# Binder variants against a helix-turn-helix protein

A lone tryptophan, with a phenylalanine on either side along the same helical face, marked the binding site on this helix-turn-helix protein.

Target sequence: MDTYLQAGLDALGDATRMAIFQKLANGPMAVHELAETSPVSRPAVSQHLRVLKDAGLVTDRKTGTRRLYQLDPEGVARLRAHFDQVWDKAMSAFQAAASQKISPQKGKEKHGKHRRTSRRQ

Starting design, a 94-residue minibinder: MSKEETLFMAAVFIYKGPDDVGPASIMPPKIRERLERKAAKLGLTIETLPDFLERAANDPDFDGLSEDQREALRALAYLLKMANDPKVFKILKQ

Modelled complex:
Amino acid sequence: MDTYLQAGLDALGDATRMAIFQKLANGPMAVHELAETSPVSRPAVSQHLRVLKDAGLVTDRKTGTRRLYQLDPEGVARLRAHFDQVWDKAMSAFQAAASQKISPQKGKEKHGKHRRTSRRQ
Amino acid sequence: MSKEETLFMAAVFIYKGPDDVGPASIMPPKIRERLERKAAKLGLTIETLPDFLERAANDPDFDGLSEDQREALRALAYLLKMANDPKVFKILKQ
């Protein structure tokens, strides 16, 4: 069902990993550059990047003697597609709720059919 | 981080708007406009909509919604509450 999205959200469920992911929006970065602005060690940054890469959210390439990480456009596109689906479902649900009743305080007689009033029913 | 916090932060990242604050940060502009128009027909605004959505999603006597629809309403209500809360954005933007 949402296995691919779940893996992406699980990978972003750590505050440090989320911050690393956000920094990469500004362009490719090496581990030491990410570590300079991170509260954790370089080995910890490397491990966070491995988790993000395994989830398909970042990719890396070797450039000379450096390894640069960047956002994976396909991984970002998958996250966006999921949110678009969530919004489509929510809009449909809102329309259904609005079509039936607009006041949450309406209460019992909303059932209509057989008086659903609790006292009787 | 909780699943809900992760969802919010991911939505902000995906849909980041020009000012990085409010509902524009968590949804596409076309979706926001449509939501605002539908809410206005009910006398609701983006600020008052979350309470309505939450009540509809959690009302066991409301027969018009499937469980998937209820979950979608809860997600929308949560994301709007976080996007509308100045304290949350202050913390995120420090």
């Amino acid at each position: 069902m949402d296995t691919y999205l779940q893996a992406g959200l699980d990978a972003l469920g750590d505050a440090t990993r989320m911050a690393i992911f956000q920094k990469l929006a500004n362009g490719p970065m090496a581990v030491h550059e990410l570590a300079e602005t991170s509260p954790v060690s370089r080995p910890a940054v490397s491990q966070h990047l491995r988790v993000l890469k395994d989830a398909g959210l970042v990719t890396d390439r070797k450039t000379g003697t450096r390894r640069l990480y960047q956002l994976d456009p396909e991984g970002v596109a998958r996250l966006r597609a999921h949110f678009d689906q969530v919004w489509d479902k929510a809009m449909s649900a809102f329309q259904a709720a609005a079509s039936q009743k607009i006041s949450p305080q309406k209460g019992k007689e909303k059932h209509g059919k057989h008086r659903r009033t609790s006292r009787r029913q | 981080m909780s699943k809900e916090e992760t969802l919010f932060m991911a939505a902000v990242f995906i849909y980041k708007g020009p000012d990085d604050v409010g509902p524009a940060s968590i949804m596409p502009p076309k979706i926001r406009e449509r939501l605002e128009r539908k809410a206005a027909k009910l006398g609701l605004t983006i600020e008052t909509l979350p309470d309505f959505l939450e009540r509809a999603a959690n009302d066991p006597d409301f027969d018009g919604l499937s469980e998937d629809q209820r979950e979608a309403l809860r997600a929308l209500a949560y994301l709007l509450k976080m996007a509308n809360d100045p304290k949350v954005f202050k913390i995120l933007k420090q």

The binder's first helix lay against target residues including L9, M18 and F83, while its later helices and loops surrounded target W87 and F94. All structures and outcomes here are a structural model's predictions, plausible but untested by experiment. Each variant was built on and compared with the baseline, the best design up to that point, and substitutions were carried forward only where stated.

## 1. L65→R

Predicted affinity decreased with L65→R. The binder's loop leucine had only grazed target A93, A96 and A97, and with arginine the model could not place the binder reliably. These alanines probably offered a long, charged side chain nothing to pair with.

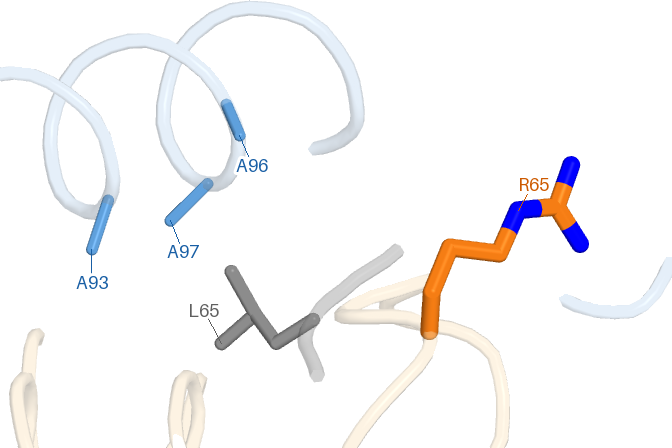
L65→R laid onto the earlier pose, with the old side chain in gray, the new one in orange and target A93, A96 and A97 in blue. Each close-up shows one of several predicted models, with close polar atoms joined by dashes; some don't hold up in repeat predictions, and the text doesn't count them.

## 2. I14→W

The I14→W variant was predicted to bind more weakly. In the first helix, isoleucine had rested against target L79, R80 and F83, with a backbone hydrogen bond to R80. Tryptophan left the binding arrangement uncertain, perhaps because its rigid rings were too bulky for the space.

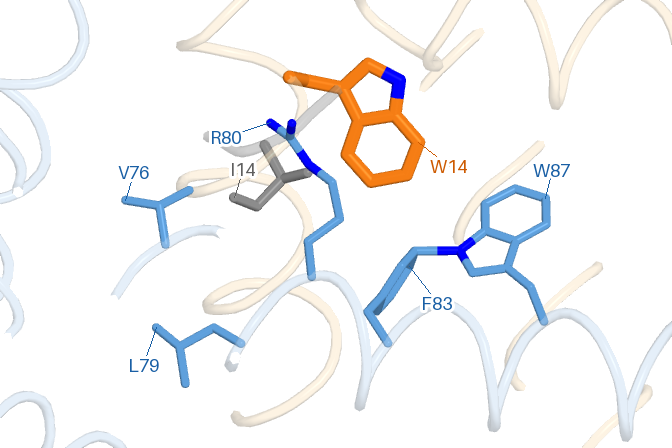
I14→W beside target V76, L79, R80, F83 and W87.

## 3. I14→Q

I14→Q made the design less likely to bind, by the model. No dependable arrangement replaced isoleucine's contacts with target L79, R80 and F83. Glutamine is close to isoleucine in size, so the likelier problem was its polar amide in largely nonpolar surroundings.

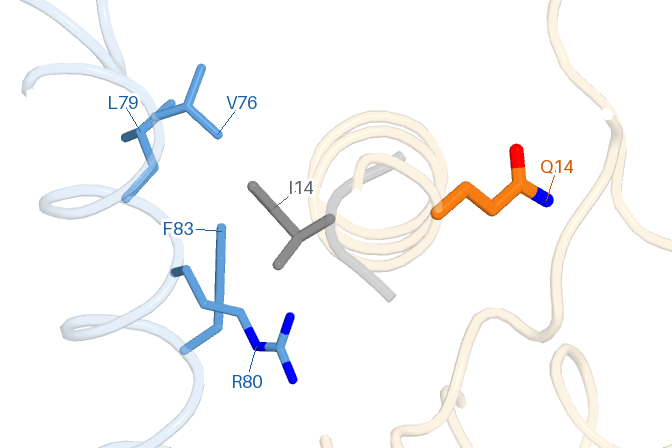
I14→Q with target V76, L79, R80 and F83.

## 4. A10→Q

With A10→Q, predicted affinity was far lower. This first-helix alanine had touched target F83, and the variant had no well-defined placement. Burying an amide beside that ring may have stripped it of water without supplying replacement hydrogen bonds.

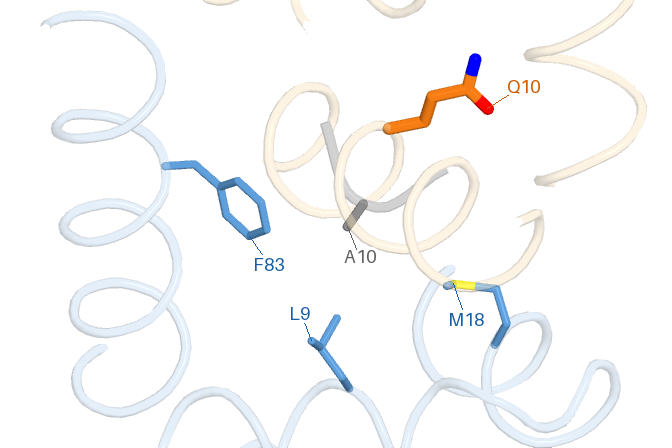
A10→Q near target L9, M18 and F83.

## 5. G64→S

G64→S left predicted affinity about the same. The loop glycine had brushed target A96 and Q100, whereas serine hydrogen-bonded to Q100 through both backbone and side chain. Such bonds compete with water, which may explain why they brought no clear benefit.

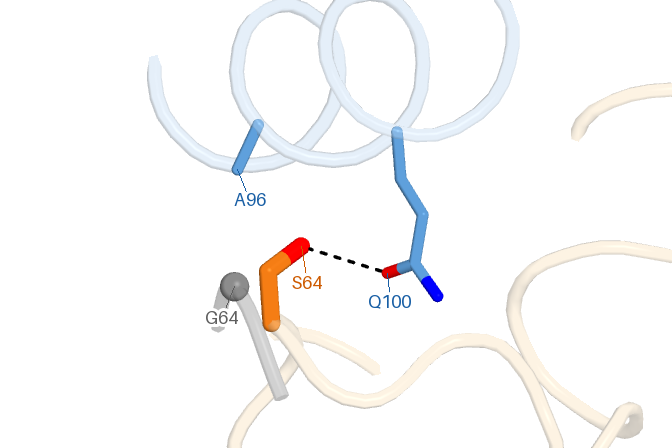
G64→S next to target A96 and Q100.

## 6. I14→L and K38→I

Together, I14→L and K38→I increased predicted affinity greatly. Leucine kept the packing against target L79, R80 and F83 and the backbone bond to R80. In the second helix, lysine had touched target M91 and F94 and hydrogen-bonded to Q95; isoleucine instead lay against F94 and Q95. Elsewhere, binder M1, P28 and I31 gained contacts with target M18, W87 and M91, respectively.

Leucine's preference for helices and a more nonpolar neighbor for target F94 could both have helped, but neither substitution was tested alone. Both entered the baseline.

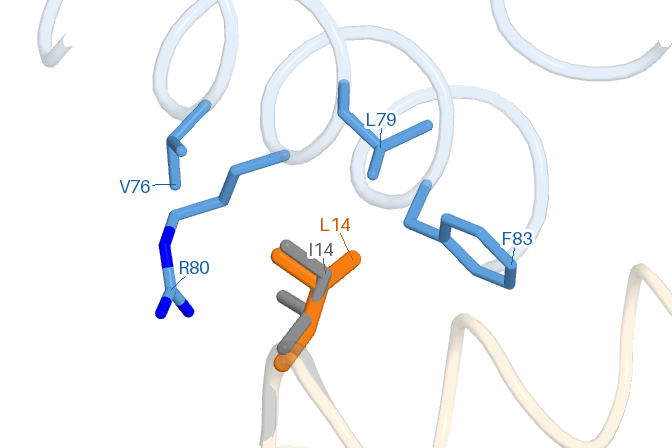
I14→L among target V76, L79, R80 and F83.

## 7. F13→E and I26→F

The variant combining F13→E and I26→F was predicted to bind far more weakly. In the first helix, glutamate retained phenylalanine's contacts with target F21 and Q22 but lost A25 and L71. The new loop phenylalanine pressed more fully on target W87, while binder M1 lost its backbone bond to target G13. A charge on a mostly nonpolar patch was a plausible cause, though either substitution could have contributed.

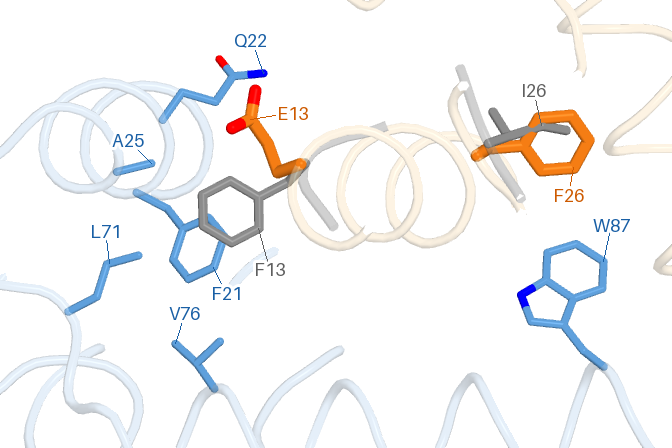
F13→E and I26→F with target F21, Q22, A25, L71 and W87.

## 8. A75→I

A75→I made the design more likely to bind, by the model, and joined the baseline. Neither side chain at this fourth-helix position touched the target consistently. Binder L7 gained contact with target L9, and binder D61 lost a backbone bond to target Q100. These changes did not clearly explain the gain, which may have arisen within the binder's own fold.

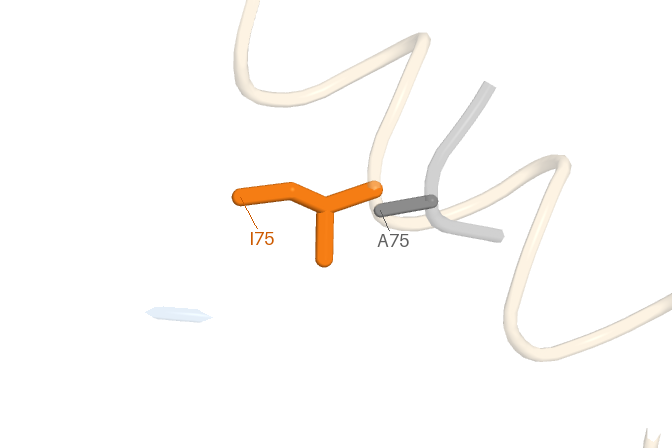
A75→I, with no target residue near enough to be drawn.

## 9. L42→N

Predicted affinity was lower after L42→N. From the second helix, leucine had reached target F94, A98, K101 and I102; asparagine kept only A98 and I102. New contacts from binder L44 to target F94 and binder F52 to target A98 apparently did not offset having a polar amide against this nonpolar surface.

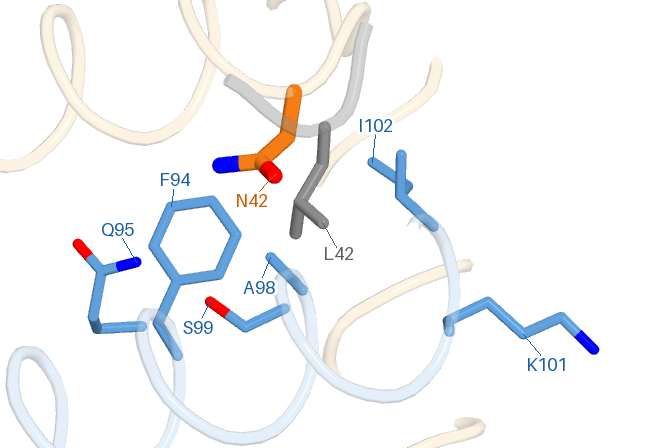
L42→N facing target F94, A98, K101 and I102.

## 10. L7→W

With L7→W, the design was predicted to bind more weakly. The first-helix leucine had bridged target L9 and F83, whereas tryptophan lay against L5 and L9. The larger side chain seemed unable to fit in a way that still reached target F83.

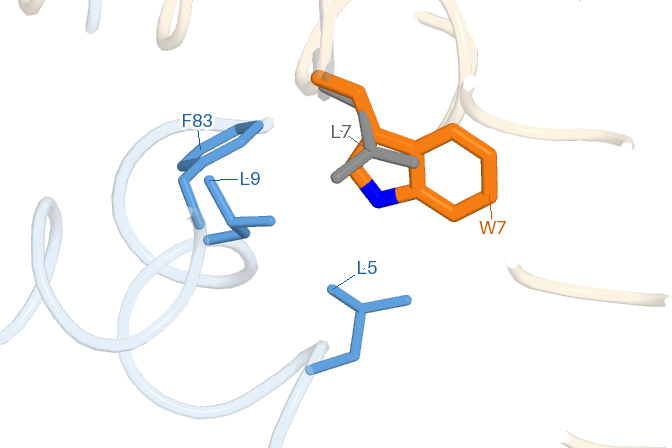
L7→W alongside target L5, L9 and F83.

## 11. A56→F

Predicted affinity was essentially unchanged by A56→F. In the third helix, phenylalanine turned a glancing contact with target A97 into a fuller one. An alanine offers a ring little surface, which may be why the added bulk made so little difference.

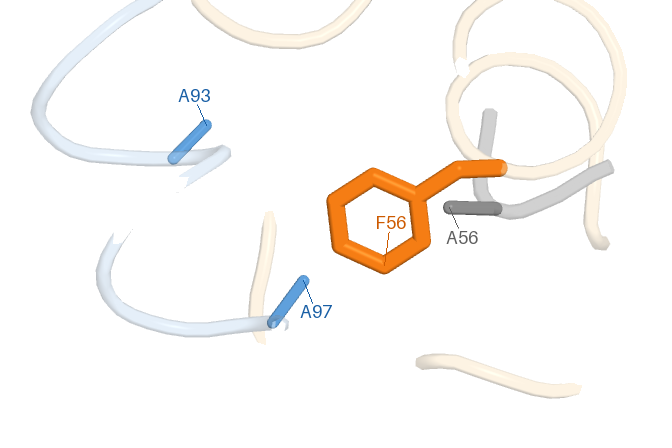
A56→F near target A93 and A97.

## 12. I26→A and L79→F

Pairing I26→A with L79→F decreased predicted affinity sharply. The loop alanine kept little of isoleucine's contact with target W87. In the fourth helix, phenylalanine preserved leucine's contact with target W87 and added F83, while binder I31 lost target M91. Thinner packing on the tryptophan or crowding by the new ring could have been responsible; the pair did not separate them.

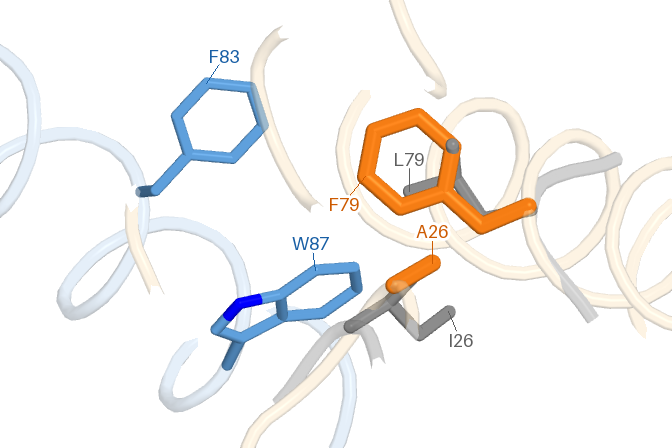
I26→A and L79→F around target F83 and W87.

## 13. Y15→G and F62→Y

By the model, the variant with Y15→G and F62→Y was far less likely to bind. Glycine gave up tyrosine's packing against target F83 and W87 and merely skimmed R80. Binder loop residue 62 moved from target A97 to I102, and the whole binder shifted, losing its backbone bond to target G13. Replacing a well-packed ring with flexible glycine in the first helix was the likelier cause, although it was not isolated.

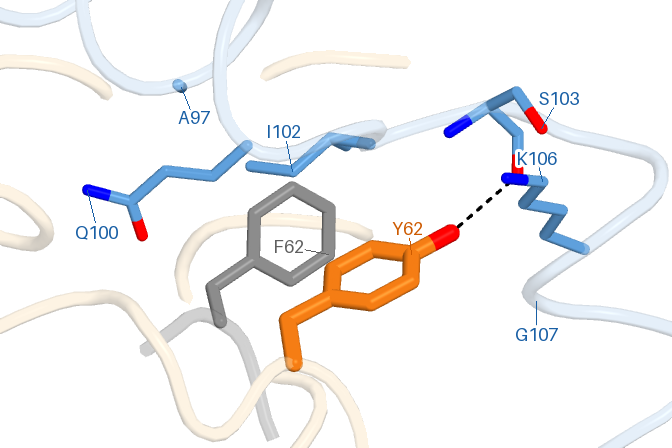
F62→Y with target A97, Q100 and I102.

## 14. L73→Y

L73→Y gave a much lower predicted affinity. The fourth-helix leucine had sat against target A93 and F94; tyrosine met F94 and A97 as the binder changed position. Despite some new contacts, binder A10 lost target F83 and binder M1 lost its backbone bond to target G13. The longer side chain probably could not fit without disturbing distant parts of the interface.

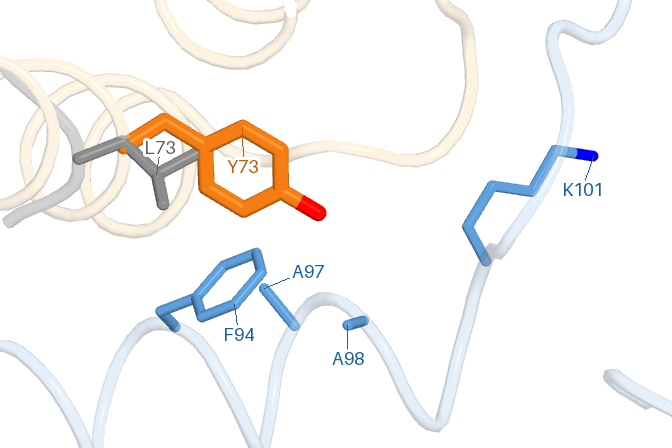
L73→Y beside target F94, A97, A98 and K101, with the old binder laid onto the new pose.

## 15. Y15→W and L49→F

The design carrying Y15→W and L49→F was predicted to bind much more weakly. Tryptophan kept tyrosine's contacts with target F83 and W87 and added R80, while third-helix residue 49 stayed against target F94. Contact with target A90 passed from binder L76 to L73. These modest changes did not explain so large a loss, though either bigger side chain may have strained the fit.

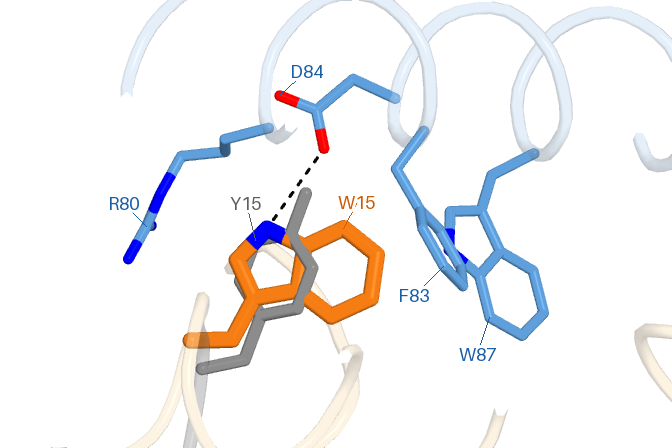
Y15→W against target R80, F83, D84 and W87.

## 16. Y15→R and L65→M

Predicted affinity decreased steeply with Y15→R and L65→M. Arginine lost tyrosine's packing against target F83 and W87 and scarcely reached D84, despite their opposite charges. Methionine only brushed target A97, where the loop leucine had covered A96 and A97. Both positions lost nonpolar contact, so both may have mattered.

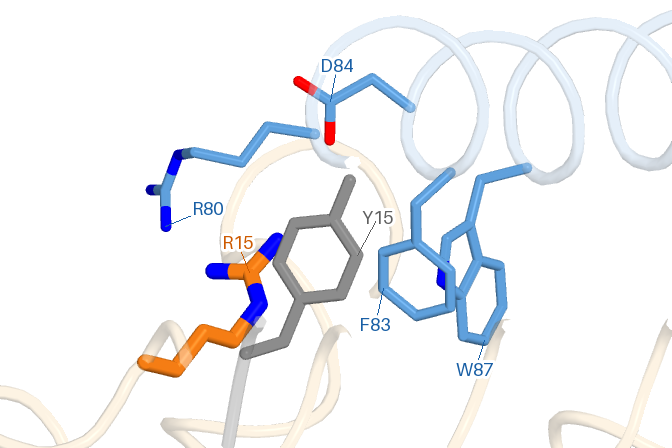
Y15→R near target R80, F83, D84 and W87.

## 17. L7→A

L7→A left the design far less likely to bind, by the model. Alanine still touched target F83 but no longer reached L9. Taken with the tryptophan variant, this suggested that the position needed a side chain shaped to span both target residues.

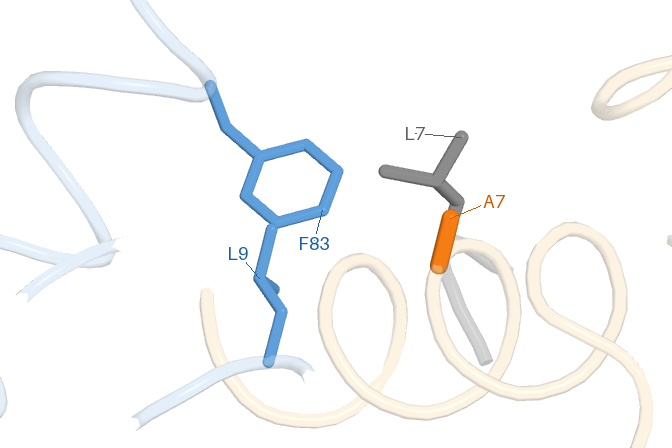
L7→A with target L9 and F83.

## 18. A10→L

The A10→L variant was predicted to bind far more tightly and became the baseline. Leucine kept alanine's contact with target F83 and extended to target L79, which binder L14 relinquished. Among other changes, binder Y15 gained a hydrogen bond to the backbone of target D84, and binder I26 a backbone bond to target W87. Given glutamine's result here, the position probably had spare room that suited a nonpolar side chain.

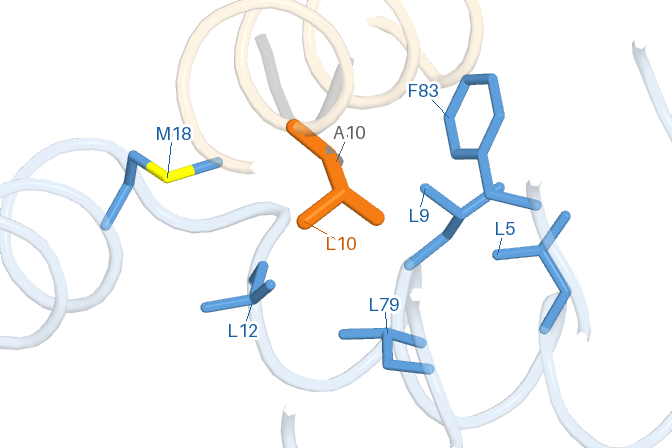
A10→L among target L5, L9, L12, M18, L79 and F83.

## 19. L42→A

After L42→A, predicted affinity stayed about level. Leucine's packing against target F94, A98, K101 and I102 gave way to a backbone bond to K101, and binder G64 and L65 lost their contacts. Binder L44 and F52 picked up much of the vacated surface, perhaps compensating. Asparagine's earlier penalty may therefore have reflected polarity more than lost bulk, although the baselines differed.

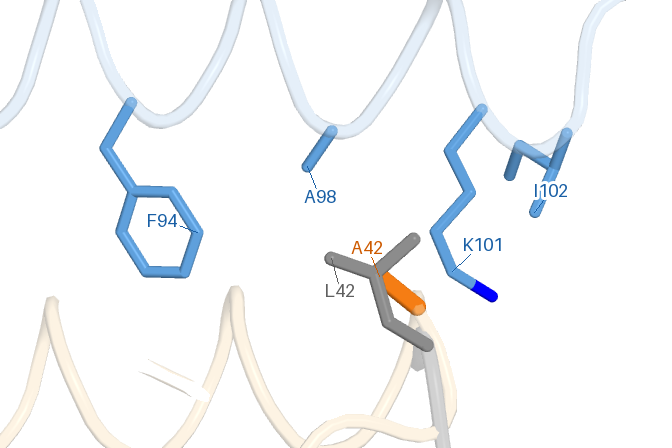
L42→A facing target F94, A98, K101 and I102.

## The final design

The best design overall was variant 18, carrying A10→L, I14→L, K38→I and A75→I. Its predicted affinity was far higher than that of the start, and its interface was modelled with confidence.

Final sequence: MSKEETLFMLAVFLYKGPDDVGPASIMPPKIRERLERIAAKLGLTIETLPDFLERAANDPDFDGLSEDQREALRILAYLLKMANDPKVFKILKQ

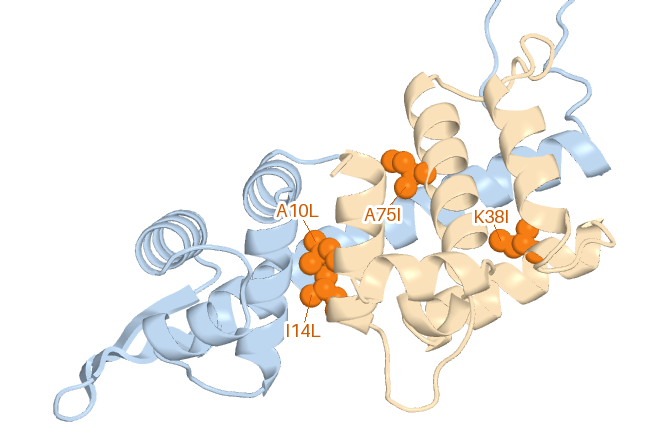
The final complex, with the target in pale blue, the binder in pale orange and side chains that differ from the start as orange spheres.

## What this target wanted from a binder

The predictions favored medium-sized nonpolar side chains around target F83: leucine at binder position 7 to bridge to target L9, at 10 to reach target L79, and at 14 beside target R80. The best design also kept binder F13 against target F21, and binder Y15 and I26 against target W87, though these were only ever changed in pairs. Around target F94, the favored design had aliphatic residues at binder positions 38, 49 and 73, while position 42 accepted leucine or alanine. Away from the interface, isoleucine was preferred to alanine at binder position 75.

The predictions disfavored polar or charged side chains facing nonpolar surface at binder positions 10, 14, 42 and 65, large aromatic rings at 7, 14 and 73, and trimming position 7 to alanine. Extra hydrogen bonds or bulk near target A97 and Q100 made little predicted difference, whereas a close nonpolar fit beside target F83 made a large one.